# Mutating a minibinder against a TPR repeat-containing protein

The target is a TPR repeat-containing protein from Desulfovibrionaceae.

Target sequence: MPALKDSSTPHVAGGAGSAAGFEQQIEETKKLLESQPDSVNLWTKLGNLYFDTDQYAKAIDAYSKSLAIEPDNAHVLTDLGVMYRRSGNPQKAVENFDKAILAAPKHETARLNKGIVLYYDLKDKAGAIQAWNGLVQMNPGARTPNGKLVKDMIRDLS

Starting binder: VPPYFLKGETVTEPVLAVVRDVIRANPKAKELELARLVFEEARRQRLPLKSQRRAGRIADAVKEE

Computed backbone of the complex, before any changes:
């Protein structure tokens, strides 16, 4: 079994997946941050809880605080980009996906999401195809979350 | 068994076991494919895992160990 060495957070049992369970975890995480305001993992956890409950502005704030401590976390940058998109800020979404790609050039999710936002939100078909082609060049077998080959998606949307 | 934090993700022992088994069984799978495979397997085992996004985050964190 893996040894998790993050002493900044207590173990959290049960209740996740319900509105009451999420609220309890949010309040517990906020209390821990009062005594541990420099914990990257707690800010990221808070952002994830707000992400999973569709609280876009609060997720953006929490992820931004996580990134203020650790600026090049590609997963956090990608999730921040998704929250900007869902809050109606697609250009900021792309900016954060670009930061994620710079921090981790092999990060497939950021490349996929950049193309999606460019195509559907910003109506930039050429930019979207360029982003997805970059993904396919790195991984010709890359698939979307629903299992469709990215190369097939490019063909169908071109 | 109490859940763990792994790079900001709350993880339980059964979920960690699924993630390790999927990584071991699929040594060439990359980020998006691992996320999908872990999520599908957790659902088959009726484990609490919210999304493919969470599955992928946990899988990447385990690989960094």
């Amino acid at each position: 079994m893996p040894a998790l060495k993050d002493s900044s957070t207590p173990h959290v049992a049960g209740g996740a997946g319900s509105a009451a369970g999420f609220e309890q975890q949010i309040e517990e995480t906020k209390k821990l941050l009062e005594s541990q305001p420099d914990s990257v993992n707690l800010w990221t956890k808070l952002g994830n809880l707000y992400f999973d409950t569709d609280q876009y502005a609060k997720a953006i704030d929490a992820y931004s605080k996580s990134l203020a401590i650790e600026p090049d976390n590609a997963h956090v940058l990608t999730d921040l980009g998704v929250m900007y998109r869902r809050s109606g800020n697609p250009q900021k979404a792309v900016e954060n996906f670009d930061k994620a790609i710079l921090a981790a050039p092999k990060h497939e999710t950021a490349r996929l999401n950049k193309g999606i936002v460019l195509y559907y939100d910003l109506k930039d078909k050429a930019g979207a195809i360029q982003a997805w082609n970059g993904l396919v060049q790195m991984n010709p077998g890359a698939r979307t979350p629903n299992g469709k080959l990215v190369k097939d998606m490019i063909r169908d949307l071109s | 068994v109490p859940p763990y934090f792994l790079k900001g993700e709350t993880v339980t022992e059964p979920v960690l076991a699924v993630v390790r088994d999927v990584i071991r069984a699929n040594p060439k799978a990359k980020e998006l494919e691992l996320a999908r495979l872990v999520f599908e397997e957790a659902r088959r085992q009726r484990l609490p895992l919210k999304s493919q996004r969470r599955a992928g985050r946990i899988a990447d964190a385990v690989k960094e160990e």

All structures here are computed rather than measured, so every effect on binding is a prediction.

## Round 1: T10Y and E31T

Binder loop residue T10 only grazes target K45. E31, in the binder's second helix, hydrogen-bonds to target H107, E108 and T109, despite sharing E108's charge. Together, T10Y and E31T are predicted to be severely damaging, and the starting design stays.

The variant cannot be placed reliably on the target. Threonine may be too short to preserve E31's hydrogen bonds, although the tyrosine could also be responsible.

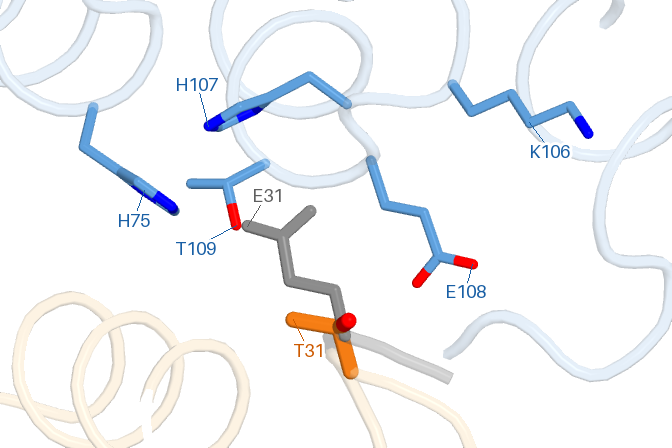
E31T near target H107, E108 and T109, with the old side chain gray, the new one orange and target residues blue. The close-ups each come from a single predicted structure, whose polar contacts are dashed; the description keeps to bonds found in a majority of the models.

## Round 2: K7D and R43K

K7, in a binder loop, brushes target N41 and T44, while R43 in the second helix has no lasting target contact. With K7D and R43K, predicted affinity rises sharply. Both carry forward into the best design so far.

The binder shifts: D7 rests against target T44, and K43 remains out of contact. Binder K50 gains a salt bridge to target D52, and binder E9 replaces F5 against target K45. Binder G8 and E9 lose their hydrogen bonds to target N48. An acidic residue may suit the neighborhood of K45 better than lysine, but neither mutation is isolated.

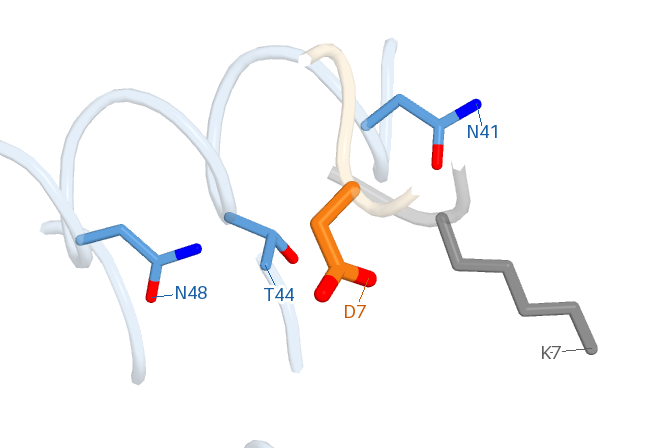
K7D beside target N41, T44 and N48.

## Round 3: R53F

R53, in the binder's third helix, lies against target F51 and forms salt bridges with target D52 and D79. R53F is expected to hurt badly and is discarded.

No dependable binding arrangement emerges. Phenylalanine could in principle meet F51, but it offers the aspartates no complementary charge, a likely reason for the loss.

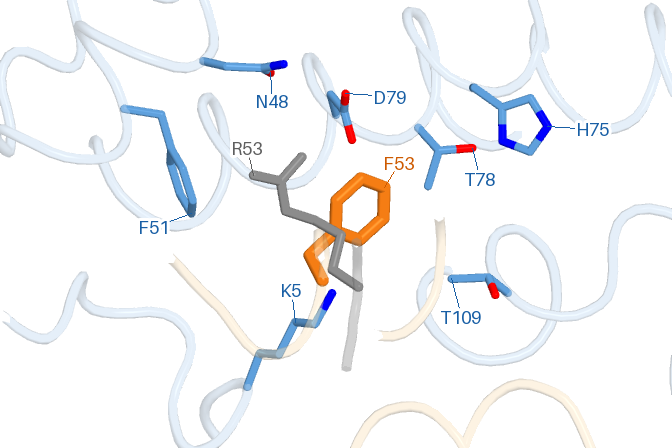
R53F among target N48, F51, H75 and D79.

## Round 4: G8M and E31A

Binder loop residue G8 lightly contacts target N41 and K45, and binder E31 hydrogen-bonds along target H107 to T109. The G8M and E31A variant greatly underperforms the best design so far in silico and is dropped.

Its placement is uncertain. Alanine cannot make side-chain hydrogen bonds, and replacing glycine restricts the loop's flexibility, so either mutation could contribute.

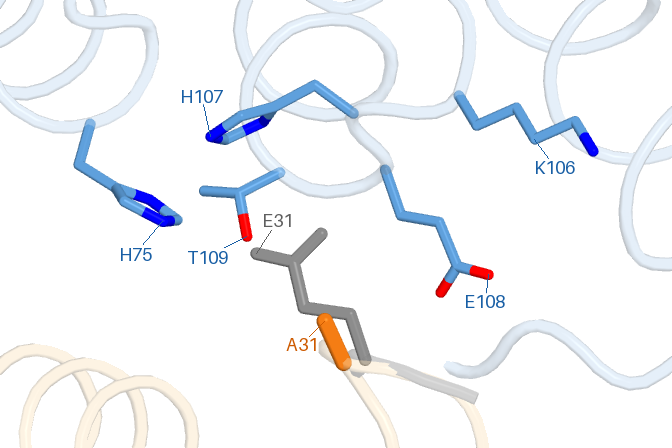
E31A near target H107, E108 and T109.

## Round 5: R57Q

In the best design so far, R57 of the third helix leans on target H75. R57Q is expected to give a much weaker binder, so arginine stays.

Q57 keeps the H75 contact and hydrogen-bonds to target D79. Binder D7 leaves target T44 for hydrogen bonds with N48, N73 and H75, while binder E9 and D60 lose their packing against target K45 and H75, respectively. The new bonds may not compensate for removing a positive charge near D79.

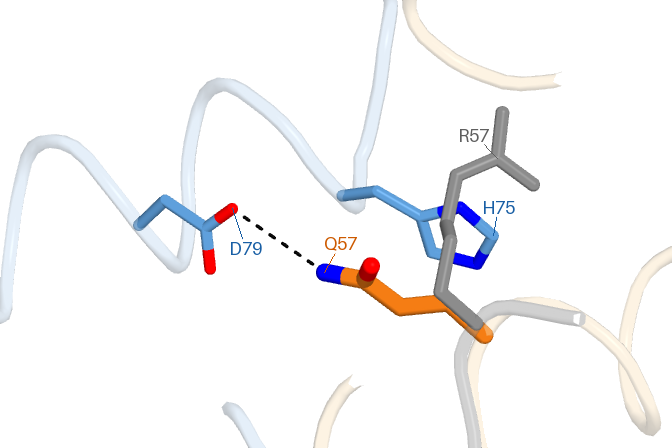
R57Q beside target H75 and D79.

## Round 6: D7Y and G8S

In the binder loop, D7 touches target T44, and G8 skims target N41 and K45. Combining D7Y with G8S is predicted to be highly damaging, and neither is kept.

The complex is too uncertain to assign contacts. Added bulk, lost charge or a stiffer backbone might each disturb the loop.

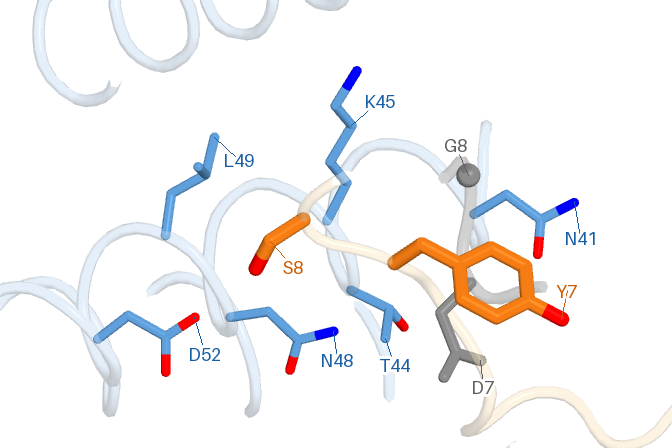
D7Y and G8S near target N41, T44 and K45, with the variant laid onto the earlier design's pose.

## Round 7: K50R

Binder loop residue K50 forms a salt bridge with target D52. K50R is predicted to be tolerated, with essentially no change, so the best design so far retains lysine.

R50 makes the same salt bridge, suggesting that either long, positively charged side chain serves here.

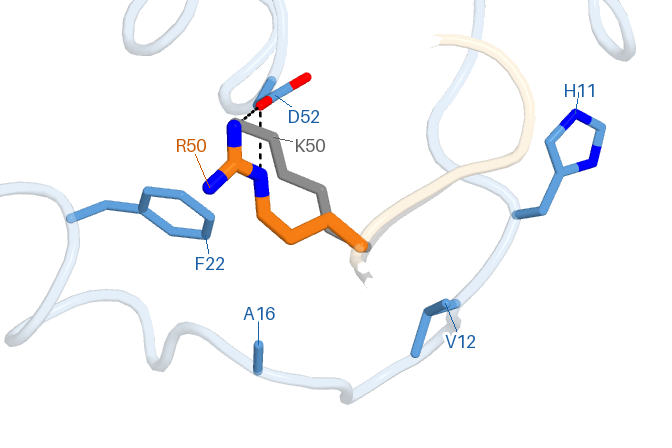
K50R with target H11, F22 and D52.

## Round 8: D7V

This round changes only binder D7, the loop residue against target T44. With D7V, predicted affinity falls steeply, and aspartate is retained.

V7 has no persistent target contact, and the binder moves. Binder K50 reaches target F22 and binder R57 bonds with target N48 and D79, but binder Q52 loses its hydrogen bond to the backbone of target P145. The small, acidic aspartate may help position the binder in a way that hydrophobic valine cannot.

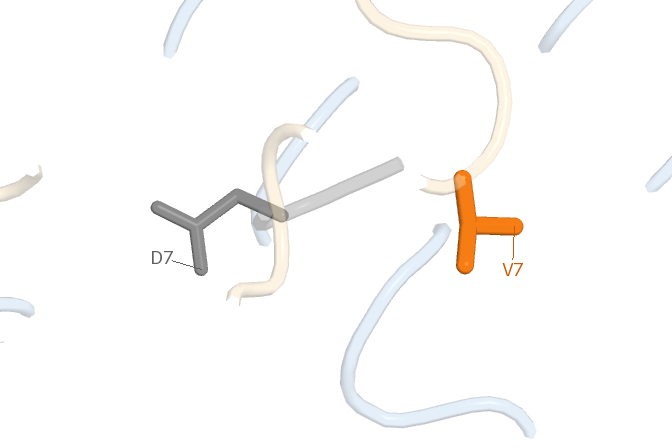
D7V, with the old binder laid onto the new pose and no target residue close enough to draw.

## Round 9: R53N

Binder R53 spans target F51, D52 and D79. The R53N variant falls far behind the best design so far in silico and is set aside.

In a shifted complex, N53 hydrogen-bonds to target H75, D79 and H107 and touches T78, but the salt bridges and F51 contact disappear. Binder E31 loses backbone-mediated hydrogen bonds with target E108 and T109, as does binder Q52 with target P145. A short, neutral side chain apparently cannot replace arginine's reach and charge, even when it finds partners.

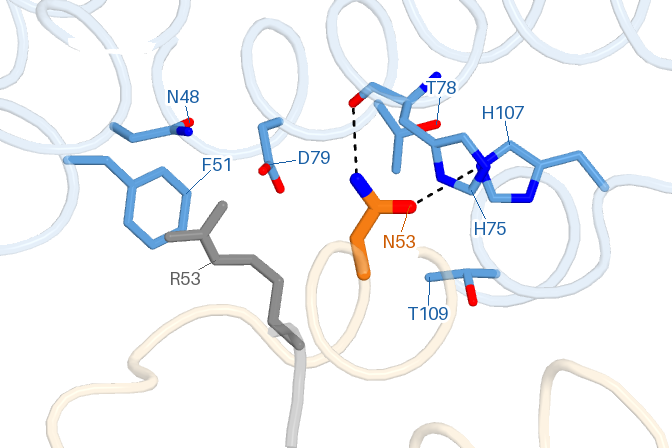
R53N among target H75, T78, D79 and H107.

## Round 10: E9R and R57A

Binder loop residue E9 rests against target K45, and binder R57 against target H75. E9R with R57A is expected to hurt substantially, so both are rejected.

No trustworthy complex results. R9 could be repelled by K45, while A57, like Q57 earlier, removes a positive charge near target D79. Their effects cannot be separated.

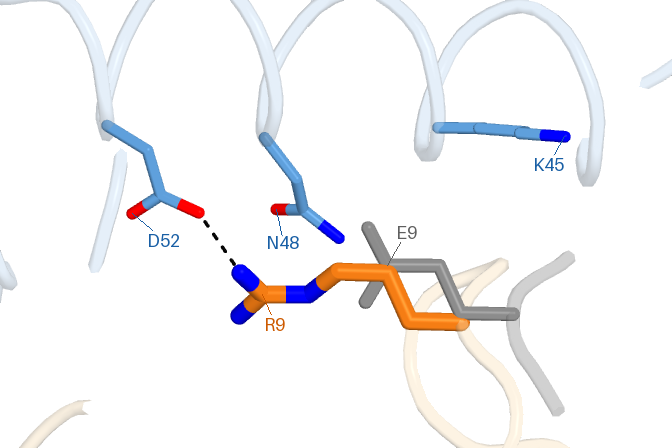
E9R near target K45, N48 and D52.

## Round 11: D7H and R53N

Binder D7 contacts target T44, and binder R53 pairs with target D52 and D79. The D7H and R53N variant is expected to be a far weaker binder and is not adopted.

Its position on the target is unresolved. R53N alone is already predicted to be damaging, so this round says little about histidine except that it provides no rescue.

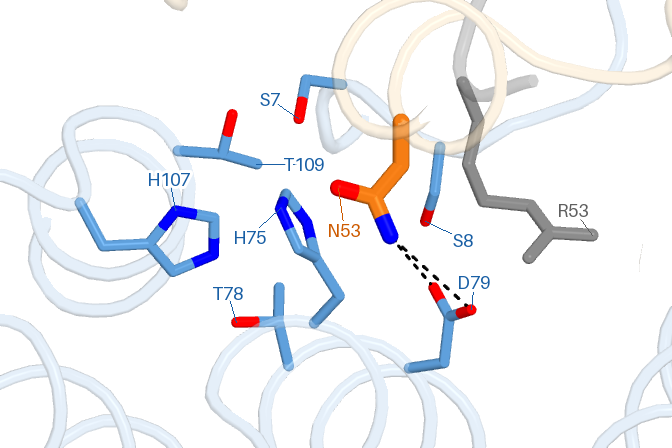
R53N near target H75, T78, D79 and H107.

## Round 12: L32R

L32, in the binder's second helix, nestles against target E108, T109 and L112, and its backbone hydrogen-bonds to E108. Predicted affinity drops markedly with L32R, and leucine stays.

The variant has no reliable placement. Although E108 offers an opposite charge, arginine probably fits poorly where leucine makes hydrophobic contact with L112.

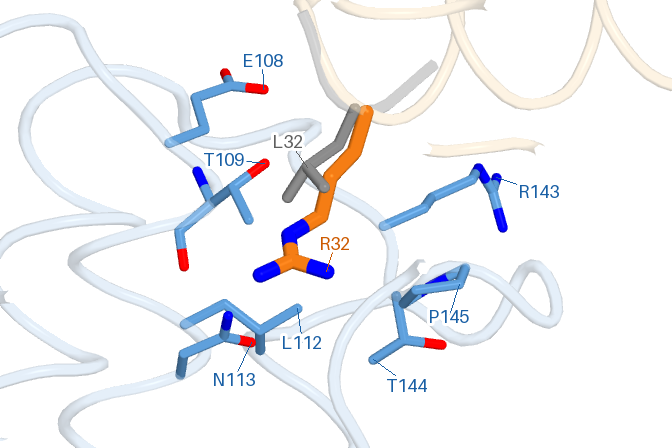
L32R near target E108, T109 and L112, with the variant laid onto the earlier design's pose.

## Round 13: D7E and R36W

Binder D7 touches target T44, while R36 in the second helix sits near the like charge of target R143. Together, D7E and R36W underperform by a wide margin in silico and are discarded.

There is no credible arrangement to inspect. Tryptophan removes a possible repulsion but adds a bulky ring, and glutamate preserves charge but adds length. Either could spoil the fit.

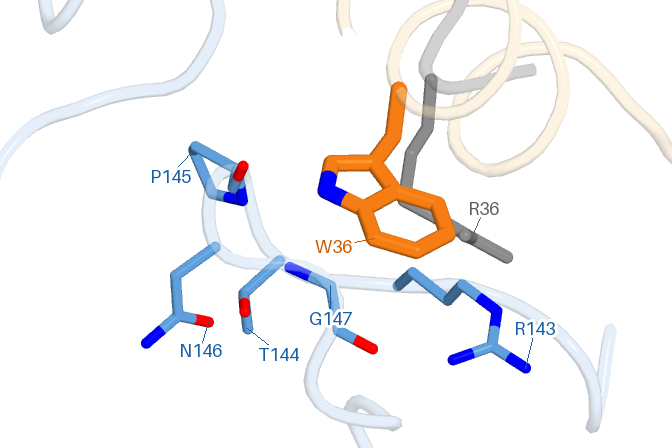
R36W beside the target loop from R143 to G147.

## Round 14: D7G and Q52E

Binder D7 lies against target T44. Q52, in the third helix, touches target P145 and hydrogen-bonds to its backbone. D7G with Q52E is predicted to be strongly damaging, leaving the best design so far unchanged.

G7 only grazes target T44 and N48. E52 still touches P145 but loses the hydrogen bond, presumably because glutamate cannot donate one to a backbone carbonyl. Binder E9 trades target K45 for a hydrogen bond to N48, while binder T10 and K50 gain contacts with target K45 and F22, respectively. Either mutation could account for the decline.

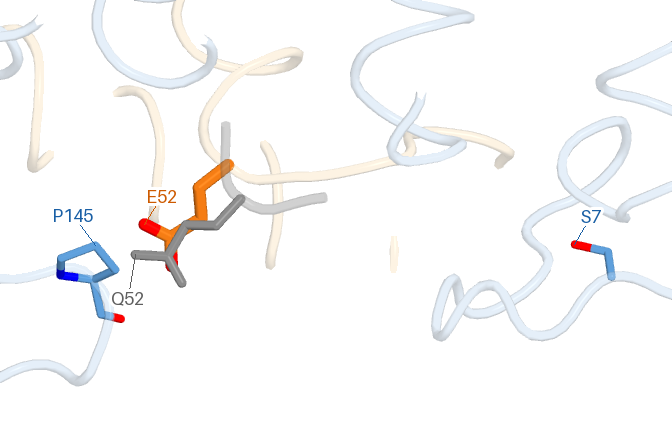
Q52E near target S7 and P145.

## Round 15: R53Y

Binder R53 packs beside target F51 while forming salt bridges with D52 and D79. R53Y is expected to weaken binding greatly and is not kept.

The variant's placement is unclear. Tyrosine offers both a ring and a hydroxyl but, like phenylalanine and asparagine, lacks the positive charge this site seems to need.

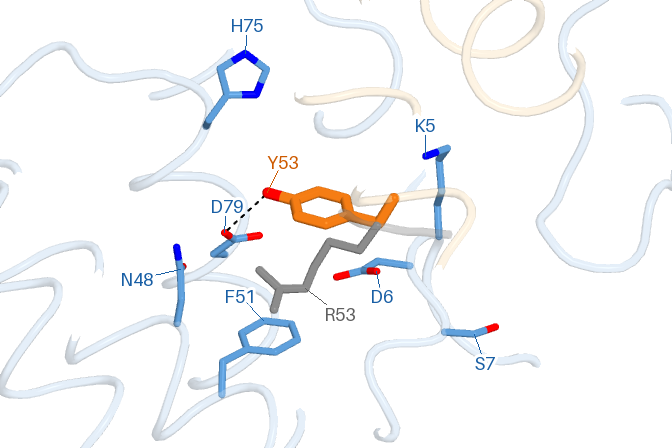
R53Y near target N48, F51, H75 and D79.

## Round 16: F5Q

Binder loop residue F5 initially touches target L42 and K45, but has no sustained target contact in the best design so far. F5Q is predicted to be advantageous and is carried forward.

Q5 also makes no lasting contact, so the interface does not explain the gain. A polar residue may simply suit this loop better than an unpartnered aromatic ring.

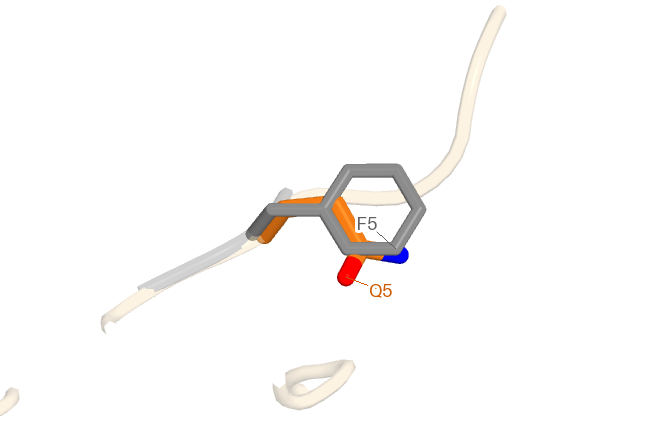
F5Q, with no target residue close enough to draw.

## The resulting design

The best design overall carries F5Q, K7D and R43K. It has a confidently modeled interface and is expected to be a much stronger binder than the starting design.

Final binder: VPPYQLDGETVTEPVLAVVRDVIRANPKAKELELARLVFEEAKRQRLPLKSQRRAGRIADAVKEE

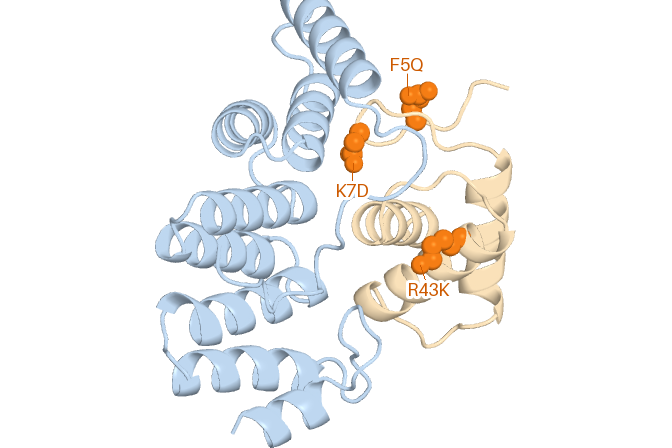
The whole final complex, with the target pale blue, the binder pale orange and side chains that differ from the start as orange spheres.

## What this target wants from a binder

The predictions favor positive charge facing target D52 and D79. Binder position 53 prefers arginine, which reaches both and touches target F51. Position 50 accepts lysine or arginine, and position 57 favors arginine over glutamine beside target H75, where binder D60 also hydrogen-bonds.

At target H107 to L112, the models favor hydrophobic leucine at binder position 32. They also support keeping E31's hydrogen bonds and a hydrogen-bond donor such as binder Q52 facing target P145, although those positions are only changed alongside others. In the binder's early loop, they favor aspartate at position 7 against target T44, with E9 beside target K45, and glutamine over phenylalanine at position 5.

The predictions argue against aromatic or short neutral residues at binder position 53, arginine at 32 and valine at 7, and against giving up salt bridges merely to add hydrogen bonds.